# Changes to a minibinder for odorant-binding protein 20

The target is odorant-binding protein 20 from Ditrysia.

Target sequence: MGQDFIEICQIFFLDQVGHINEGIFVENHNVMCYIACIYKLTQAVKNNKLNLDLLIKQIDILYPTDMKEEVKKSVYACIHVQDNYDDMCEAIFYTTKCFYEFDPTYFIFA

Starting binder sequence: MSKRSKEENSRELKAHAELYLAQAEKFGGKKPTIEEMEETLKELLPDVDDDLIREVLREVMGV

Modelled complex:
């Protein structure tokens, strides 16, 4: 049951998406759309872009007090990356990659 | 805006619960209790029925 969004987000090769938390961002459009789909499931996407206010709300509610501010720093630093892309999947992918590269210690992806 | 179906709410609850568990696993901190997860999901999704939240958490956490 914890694998339901693998089916919902239509990714069939777990090895392509199973190591994102370890900094392995496979540059495959299906992988990019998988990442976008996970953000859409958590309601962090508005108008085909990651929404800053929704991401901040998620962090404030889901993350421990001692981690919130560090995780927010990556969001503030990287949210603008998506403005360089017209394609939603690419925009969200490279923004997420920026979150990791900004601070790998505090990066979390489901 | 639009009314959310039970299935849509269930999918969103599961995604948030999995994210919460992923952050707990990565940082080696305290494993969240079902009560902590329930409180967190109620705050994120205040319009979602409490019984659905409990149902989803029972499934996700294996209780």
């Amino acid at each position: 049951m914890g694998q339901d969004f693998i089916e919902i987000c239509q990714i069939f090769f777990l090895d392509q998406v199973g190591h994102i938390n370890e900094g392995i961002f496979v540059e495959n459009h299906n992988v990019m759309c998988y990442i976008a789909c996970i953000y859409k499931l958590t309601q962090a996407v508005k108008n085909n872009k990651l929404n800053l206010d929704l991401l901040i709300k998620q962090i404030d509610i889901l993350y421990p007090t001692d981690m919130k501010e560090e995780v927010k720093k990556s969001v503030y630093a990287c949210i603008h990356v998506q403005d360089n892309y017209d394609d939603m999947c690419e925009a969200i992918f490279y923004t997420t990659k920026c979150f990791y590269e900004f601070d790998p210690t505090y990066f979390i992806f489901a | 805006m639009s009314k959310r179906s039970k299935e849509e709410n269930s999918r969103e609850l599961k995604a948030h619960a999995e994210l919460y568990l992923a952050q707990a696993e990565k940082f080696g901190g305290k494993k969240p209790t079902i009560e902590e997860m329930e409180e967190t999901l109620k705050e994120l999704l205040p319009d979602v029925d409490d019984d659905l939240i409990r149902e989803v958490l029972r499934e996700v956490m294996g209780v």

All structures and effects described here are computed, not measured by experiment.

## Lys26Glu

Lys26Glu, in the binder's first helix, is predicted to weaken binding. Lys26 donates hydrogen bonds to the backbone of target Pro104 and Phe107, which a carboxylate cannot do. The mutant has no reliable pose, and the starting sequence remains the working design.

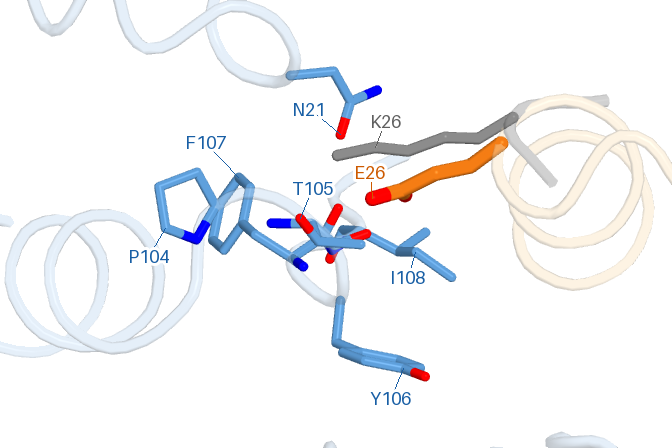
Lys26Glu, overlaid on the earlier pose near target Pro104 and Phe107, with the old side chain gray, the new one orange and target residues blue. Dashes in these pictures mark polar contacts in a single prediction; the text follows the consensus of the predictions, so the two can differ.

## Ala22Ile and Leu44Val

Together, Ala22Ile and Leu44Val are predicted to strengthen binding. Ala22 only grazes target Ile108 and Phe109, whereas isoleucine rests against Ile108. In the second helix, Val44 retains leucine's contact with target Ile61 but not with Leu62. Added nonpolar contact at position 22 may outweigh this and the loss of polar links from binder Lys14 to target Asp4 and from binder Lys26 to target Pro104. Both changes are kept.

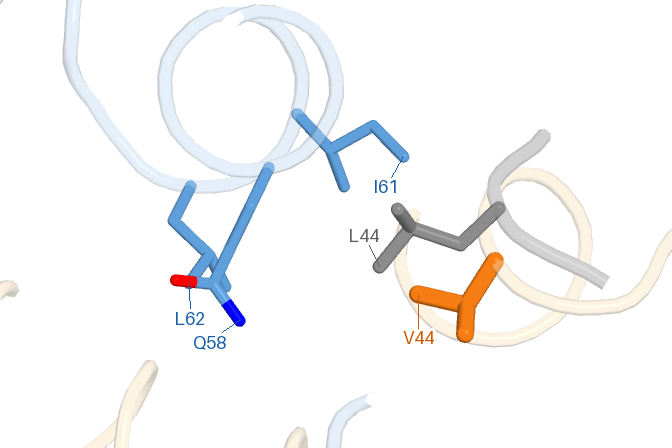
Leu44Val beside target Gln58, Ile61 and Leu62.

## Glu12Met, Tyr20Phe and Ile22Tyr

With Glu12Met, Tyr20Phe and Ile22Tyr, predicted binding is much weaker. The original residues, all in the first helix, touch target Gln43, Leu62 and Ile108, respectively. The mutant cannot be placed reliably, so the effects of removing a charge, removing a hydroxyl and adding a ring are unresolved.

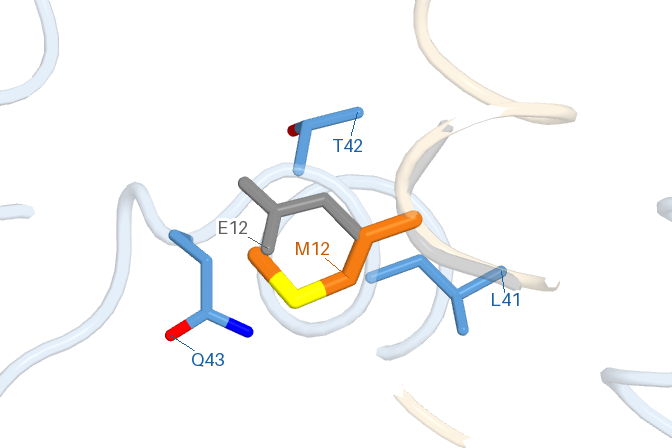
Glu12Met, overlaid on the earlier pose near target Leu41, Thr42 and Gln43.

## Glu12Asp, Ala15Ser and Glu43Pro

The combination of Glu12Asp, Ala15Ser and Glu43Pro is predicted to be very damaging. The replaced residues meet target Gln43, Phe5 and Ile61, respectively, and no dependable new pose emerges. Proline may distort the second helix, although the shorter acid or the polar serine could also contribute.

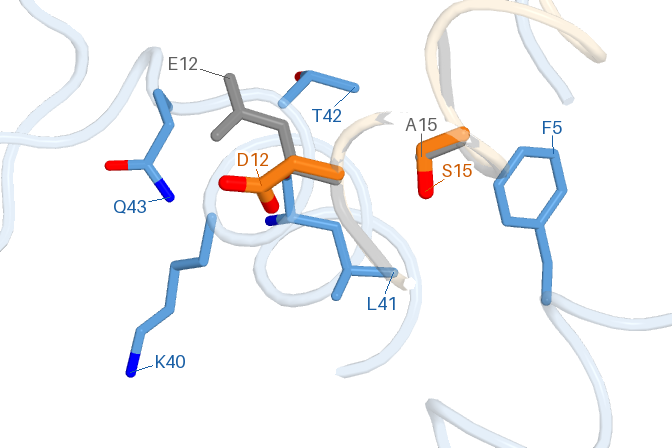
Glu12Asp and Ala15Ser, overlaid on the earlier pose near target Phe5, Leu41 and Gln43.

## Gln23Asp and Phe27Tyr

A mutant carrying Gln23Asp and Phe27Tyr is predicted to bind far more weakly. Binder Gln23 hydrogen-bonds to the backbone of target Leu62, while binder Phe27 lies among target Tyr63, Met67, Thr105, Tyr106 and Ile108. The new arrangement is uncertain, but a charge or hydroxyl could be costly on this largely hydrophobic surface.

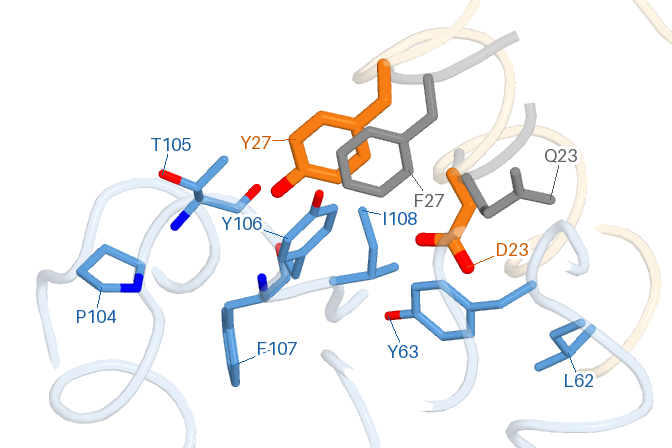
Phe27Tyr and Gln23Asp, overlaid on the earlier pose near target Leu62, Tyr63, Tyr106 and Ile108.

## Ala15Ile, Gln23Trp and Glu43Val

Ala15Ile, Gln23Trp and Glu43Val are jointly predicted to weaken binding sharply. Binder Ala15 and Gln23 already sit against target Phe5 and Leu62, respectively, so larger replacements may crowd the interface. Valine, replacing the glutamate beside target Ile61, is also a poor helix former. Without a trustworthy pose, these explanations remain tentative.

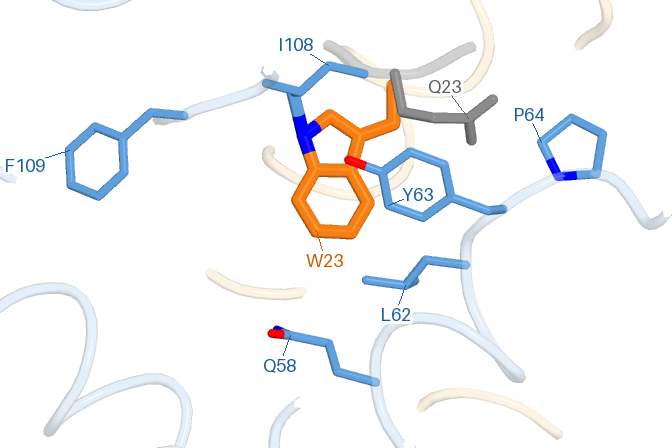
Gln23Trp near target Leu62, Tyr63, Pro64 and Ile108.

## Leu19Glu

Leu19Glu alone is predicted to be severely damaging. The leucine, in the first helix, contacts target Leu62 and Ala110, and the mutant has no convincing bound arrangement. Burying a carboxylate against these nonpolar residues probably carries a high desolvation cost.

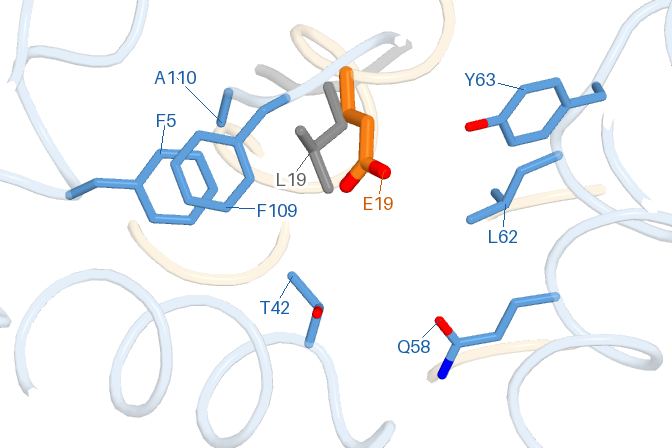
Leu19Glu among target Gln58, Leu62, Phe109 and Ala110.

## Val44Phe

Val44Phe is predicted to strengthen binding. Valine touches target Ile61, whereas the ring reaches target Thr42 and Gln43, suggesting that there is room for a large side chain. Binder Glu12 and His16 also gain hydrogen bonds to target Gln43 and Gln58, respectively, though some neighboring contacts loosen. Phe44 enters the working design.

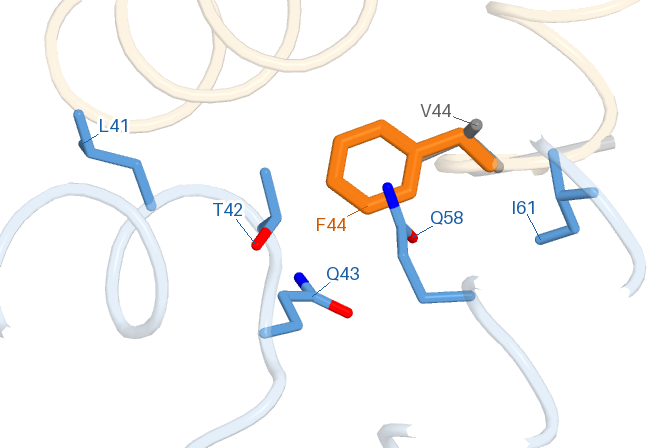
Val44Phe near target Thr42, Gln43, Gln58 and Ile61.

## Lys14Arg and Gln23His

Predicted binding is weaker with Lys14Arg and Gln23His. Position 14 remains marginal, trading a glancing contact with target Ile8 for one with Asp4. His23 adds contact with target Tyr63 but lacks glutamine's hydrogen bond to the Leu62 backbone. Binder His16 shifts from target Gln58 and Ile61 toward Thr42 and Gln43.

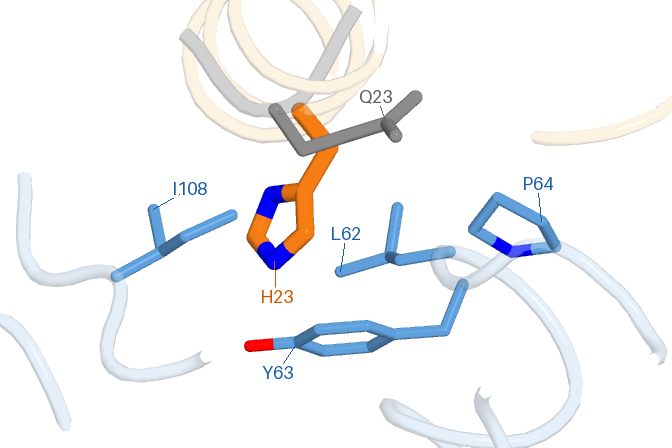
Gln23His beside target Leu62, Tyr63, Pro64 and Ile108.

## Gln23His

By itself, Gln23His is also predicted to weaken binding, so the arginine is not needed for a decline. The hydrogen bond to target Leu62 again disappears, and binder His16 shifts as before. A polar ring may be a poor substitute between target Leu62, Tyr63 and Ile108.

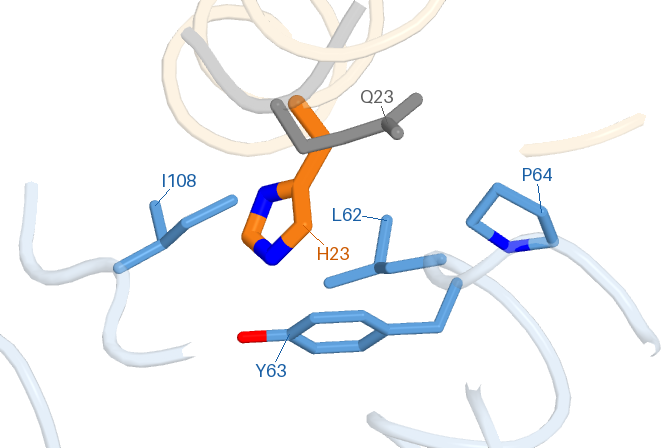
The single change Gln23His near target Leu62, Tyr63 and Ile108.

## Phe27Asn and Phe44Asn

Introducing Phe27Asn and Phe44Asn makes predicted binding far weaker. One ring lies against target Tyr63, Met67, Tyr106 and Ile108, and the other against target Thr42 and Gln43. Small polar amides probably cannot cover either surface, and the mutant's placement is unreliable.

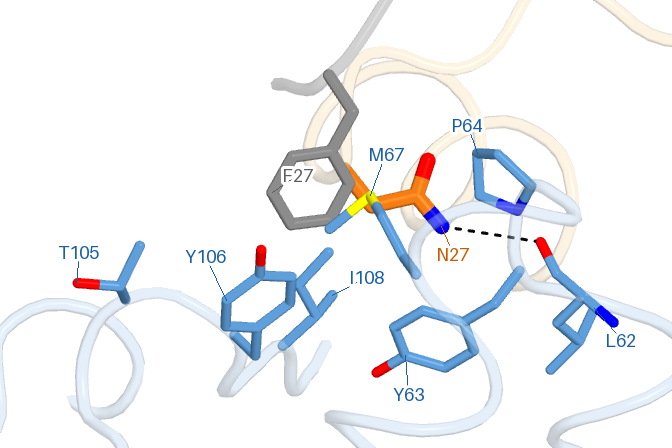
Phe27Asn near target Tyr63, Met67, Tyr106 and Ile108.

## Arg4Lys, Gln23Ile and Glu43Met

The mutant with Arg4Lys, Gln23Ile and Glu43Met is predicted to bind more tightly. Binder loop position 4 still only brushes target Gln43, and Met43 replaces a charged side chain against target Ile61 with a nonpolar one. Ile23 touches target Leu62, Tyr63 and Ile108.

Like His23, Ile23 forfeits the backbone hydrogen bond and is accompanied by the shift of binder His16, so neither event rules out a gain. Better hydrophobic matching at position 23, 43 or both is a plausible cause. All three changes are carried forward.

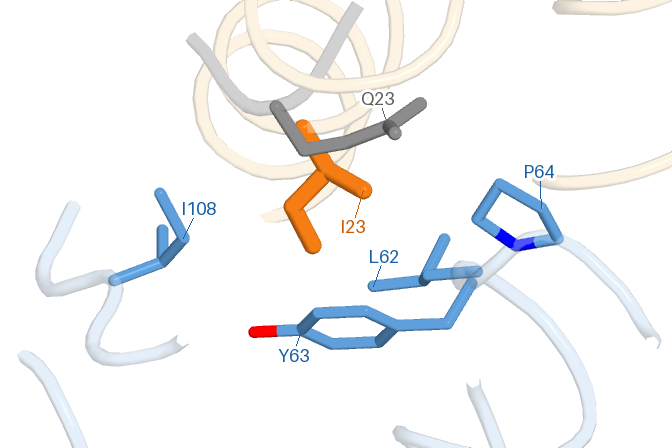
Gln23Ile against target Leu62, Tyr63 and Ile108.

## Glu18Asn, Ile23Val and Glu35Asp

Glu18Asn, Ile23Val and Glu35Asp are predicted to be tolerated, with essentially no effect on binding. Asn18 gives up glutamate's contact with target Met1, and Val23 retains target Tyr63 and Ile108 but not Leu62. Position 35 has no lasting target contact in either form. Hydrogen bonds from binder Lys26 to the backbone of target Thr105 and Phe107 may compensate. The working design is unchanged.

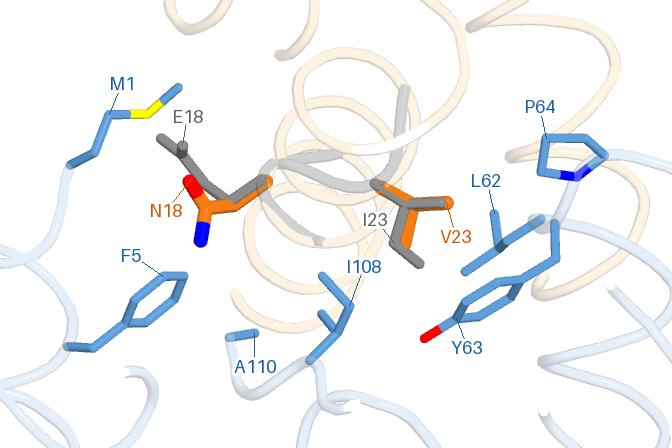
Ile23Val and Glu18Asn near target Met1, Leu62, Tyr63 and Ile108.

## Phe44Ile and Glu59Arg

Phe44Ile with Glu59Arg is predicted to weaken binding. Phe44 now spans target Gln58, Ile61 and Leu62, and its backbone hydrogen-bonds to target Gln43; isoleucine retains only Ile61. In the third helix, Arg59 removes a like-charge pairing with target Asp4 but forms no stable contact. Losing the ring probably outweighs any electrostatic relief.

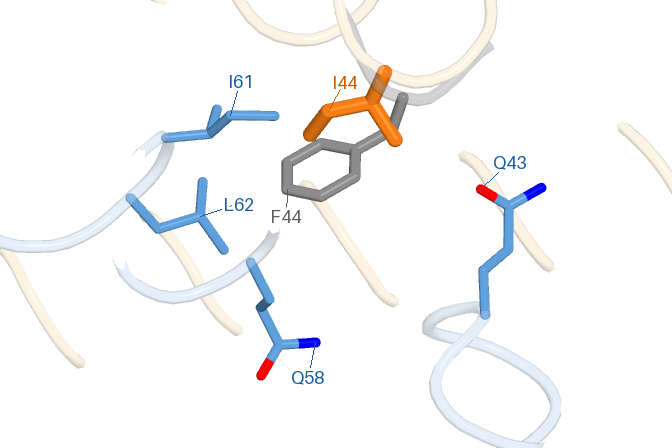
Phe44Ile near target Gln43, Gln58, Ile61 and Leu62.

## Glu18Leu, Ile23Lys and Phe44Val

Predicted binding is much weaker with Glu18Leu, Ile23Lys and Phe44Val. Leu18 moves from target Met1 to Asp4 and Phe5. Lys23 hydrogen-bonds to the backbone of target Leu62 but brings a charge beside Tyr63 and Ile108. Val44 retains target Ile61 and Leu62 while losing Gln58 and the bond to Gln43. This reverses an earlier predicted gain and probably explains part of the decline.

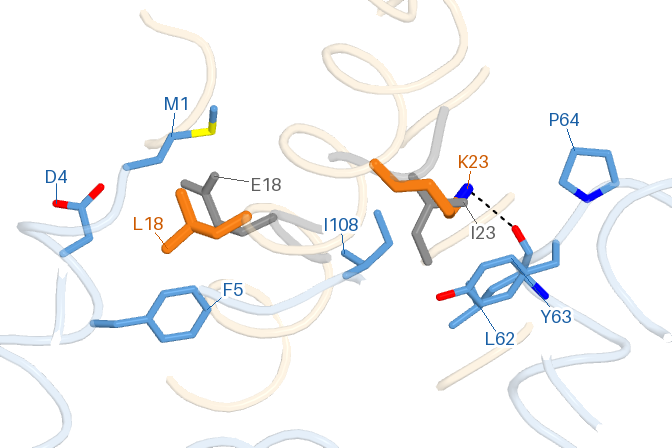
Ile23Lys and Glu18Leu near target Asp4, Phe5, Leu62, Tyr63 and Ile108.

## His16Leu and Glu25Arg

His16Leu and Glu25Arg, both in the first helix, are together predicted to be advantageous. Leu16 stays against target Thr42 but loses histidine's hydrogen bond to that residue's backbone and its contact with target Gln43. Neither residue at position 25 engages the target consistently. The contacts do not explain the gain, though leucine may be easier to bury. Both changes are kept.

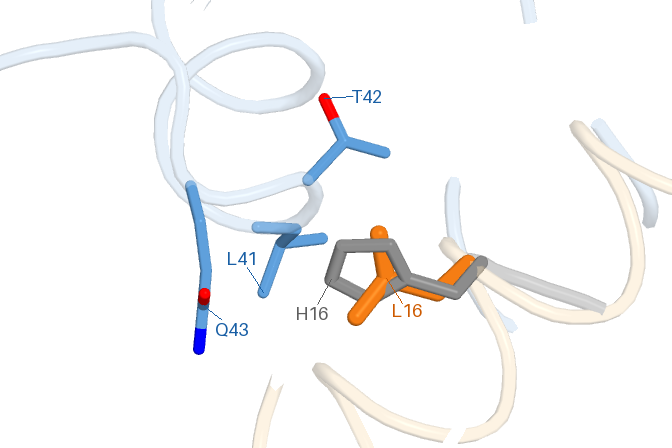
His16Leu beside target Leu41, Thr42 and Gln43.

## Final design and target preferences

This last mutant is the best overall, with a confidently modelled interface and much stronger predicted binding than the starting design. It carries Arg4Lys, His16Leu, Ala22Ile, Gln23Ile, Glu25Arg, Glu43Met and Leu44Phe.

Final binder sequence: MSKKSKEENSRELKALAELYLIIARKFGGKKPTIEEMEETLKMFLPDVDDDLIREVLREVMGV

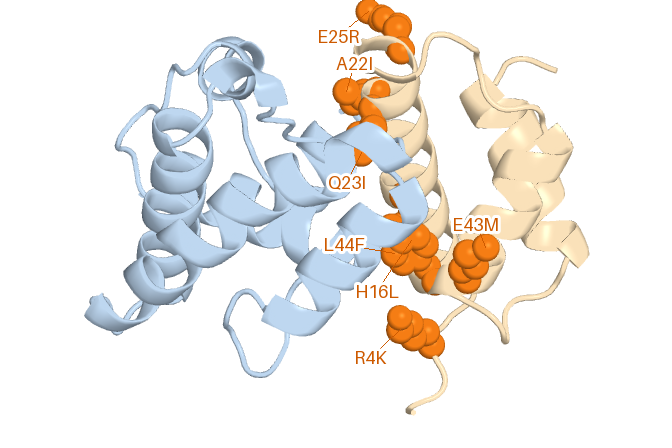
The final complex, with the target pale blue, the binder pale orange and side chains that differ from the start as orange spheres.

The predictions favor a hydrophobic face on the binder's first helix: leucine at 19 against target Leu62 and Ala110, branched aliphatic residues at 22 and 23 against target Ile108, and phenylalanine at 27 beside target Tyr63, Met67 and Tyr106. On the second helix, they favor phenylalanine at 44, spanning target Gln43, Gln58, Ile61 and Leu62. The evidence is clearest for Leu19 and Phe44, whose positions were changed singly. Leu16 against target Thr42 and Met43 against target Ile61 are supported only in combination with other changes.

Around this core, the favored design retains binder Ala15 against target Phe5 and Leu41, Glu12 hydrogen-bonded to target Gln43, Lys14 paired with target Asp4, and Lys26 beside target Ile108. The predictions argue against glutamate at binder position 19 or 26, histidine at 23 and smaller side chains at 44. Less directly, they disfavor charged or very bulky residues at 23, more polar residues at 27 and proline at 43.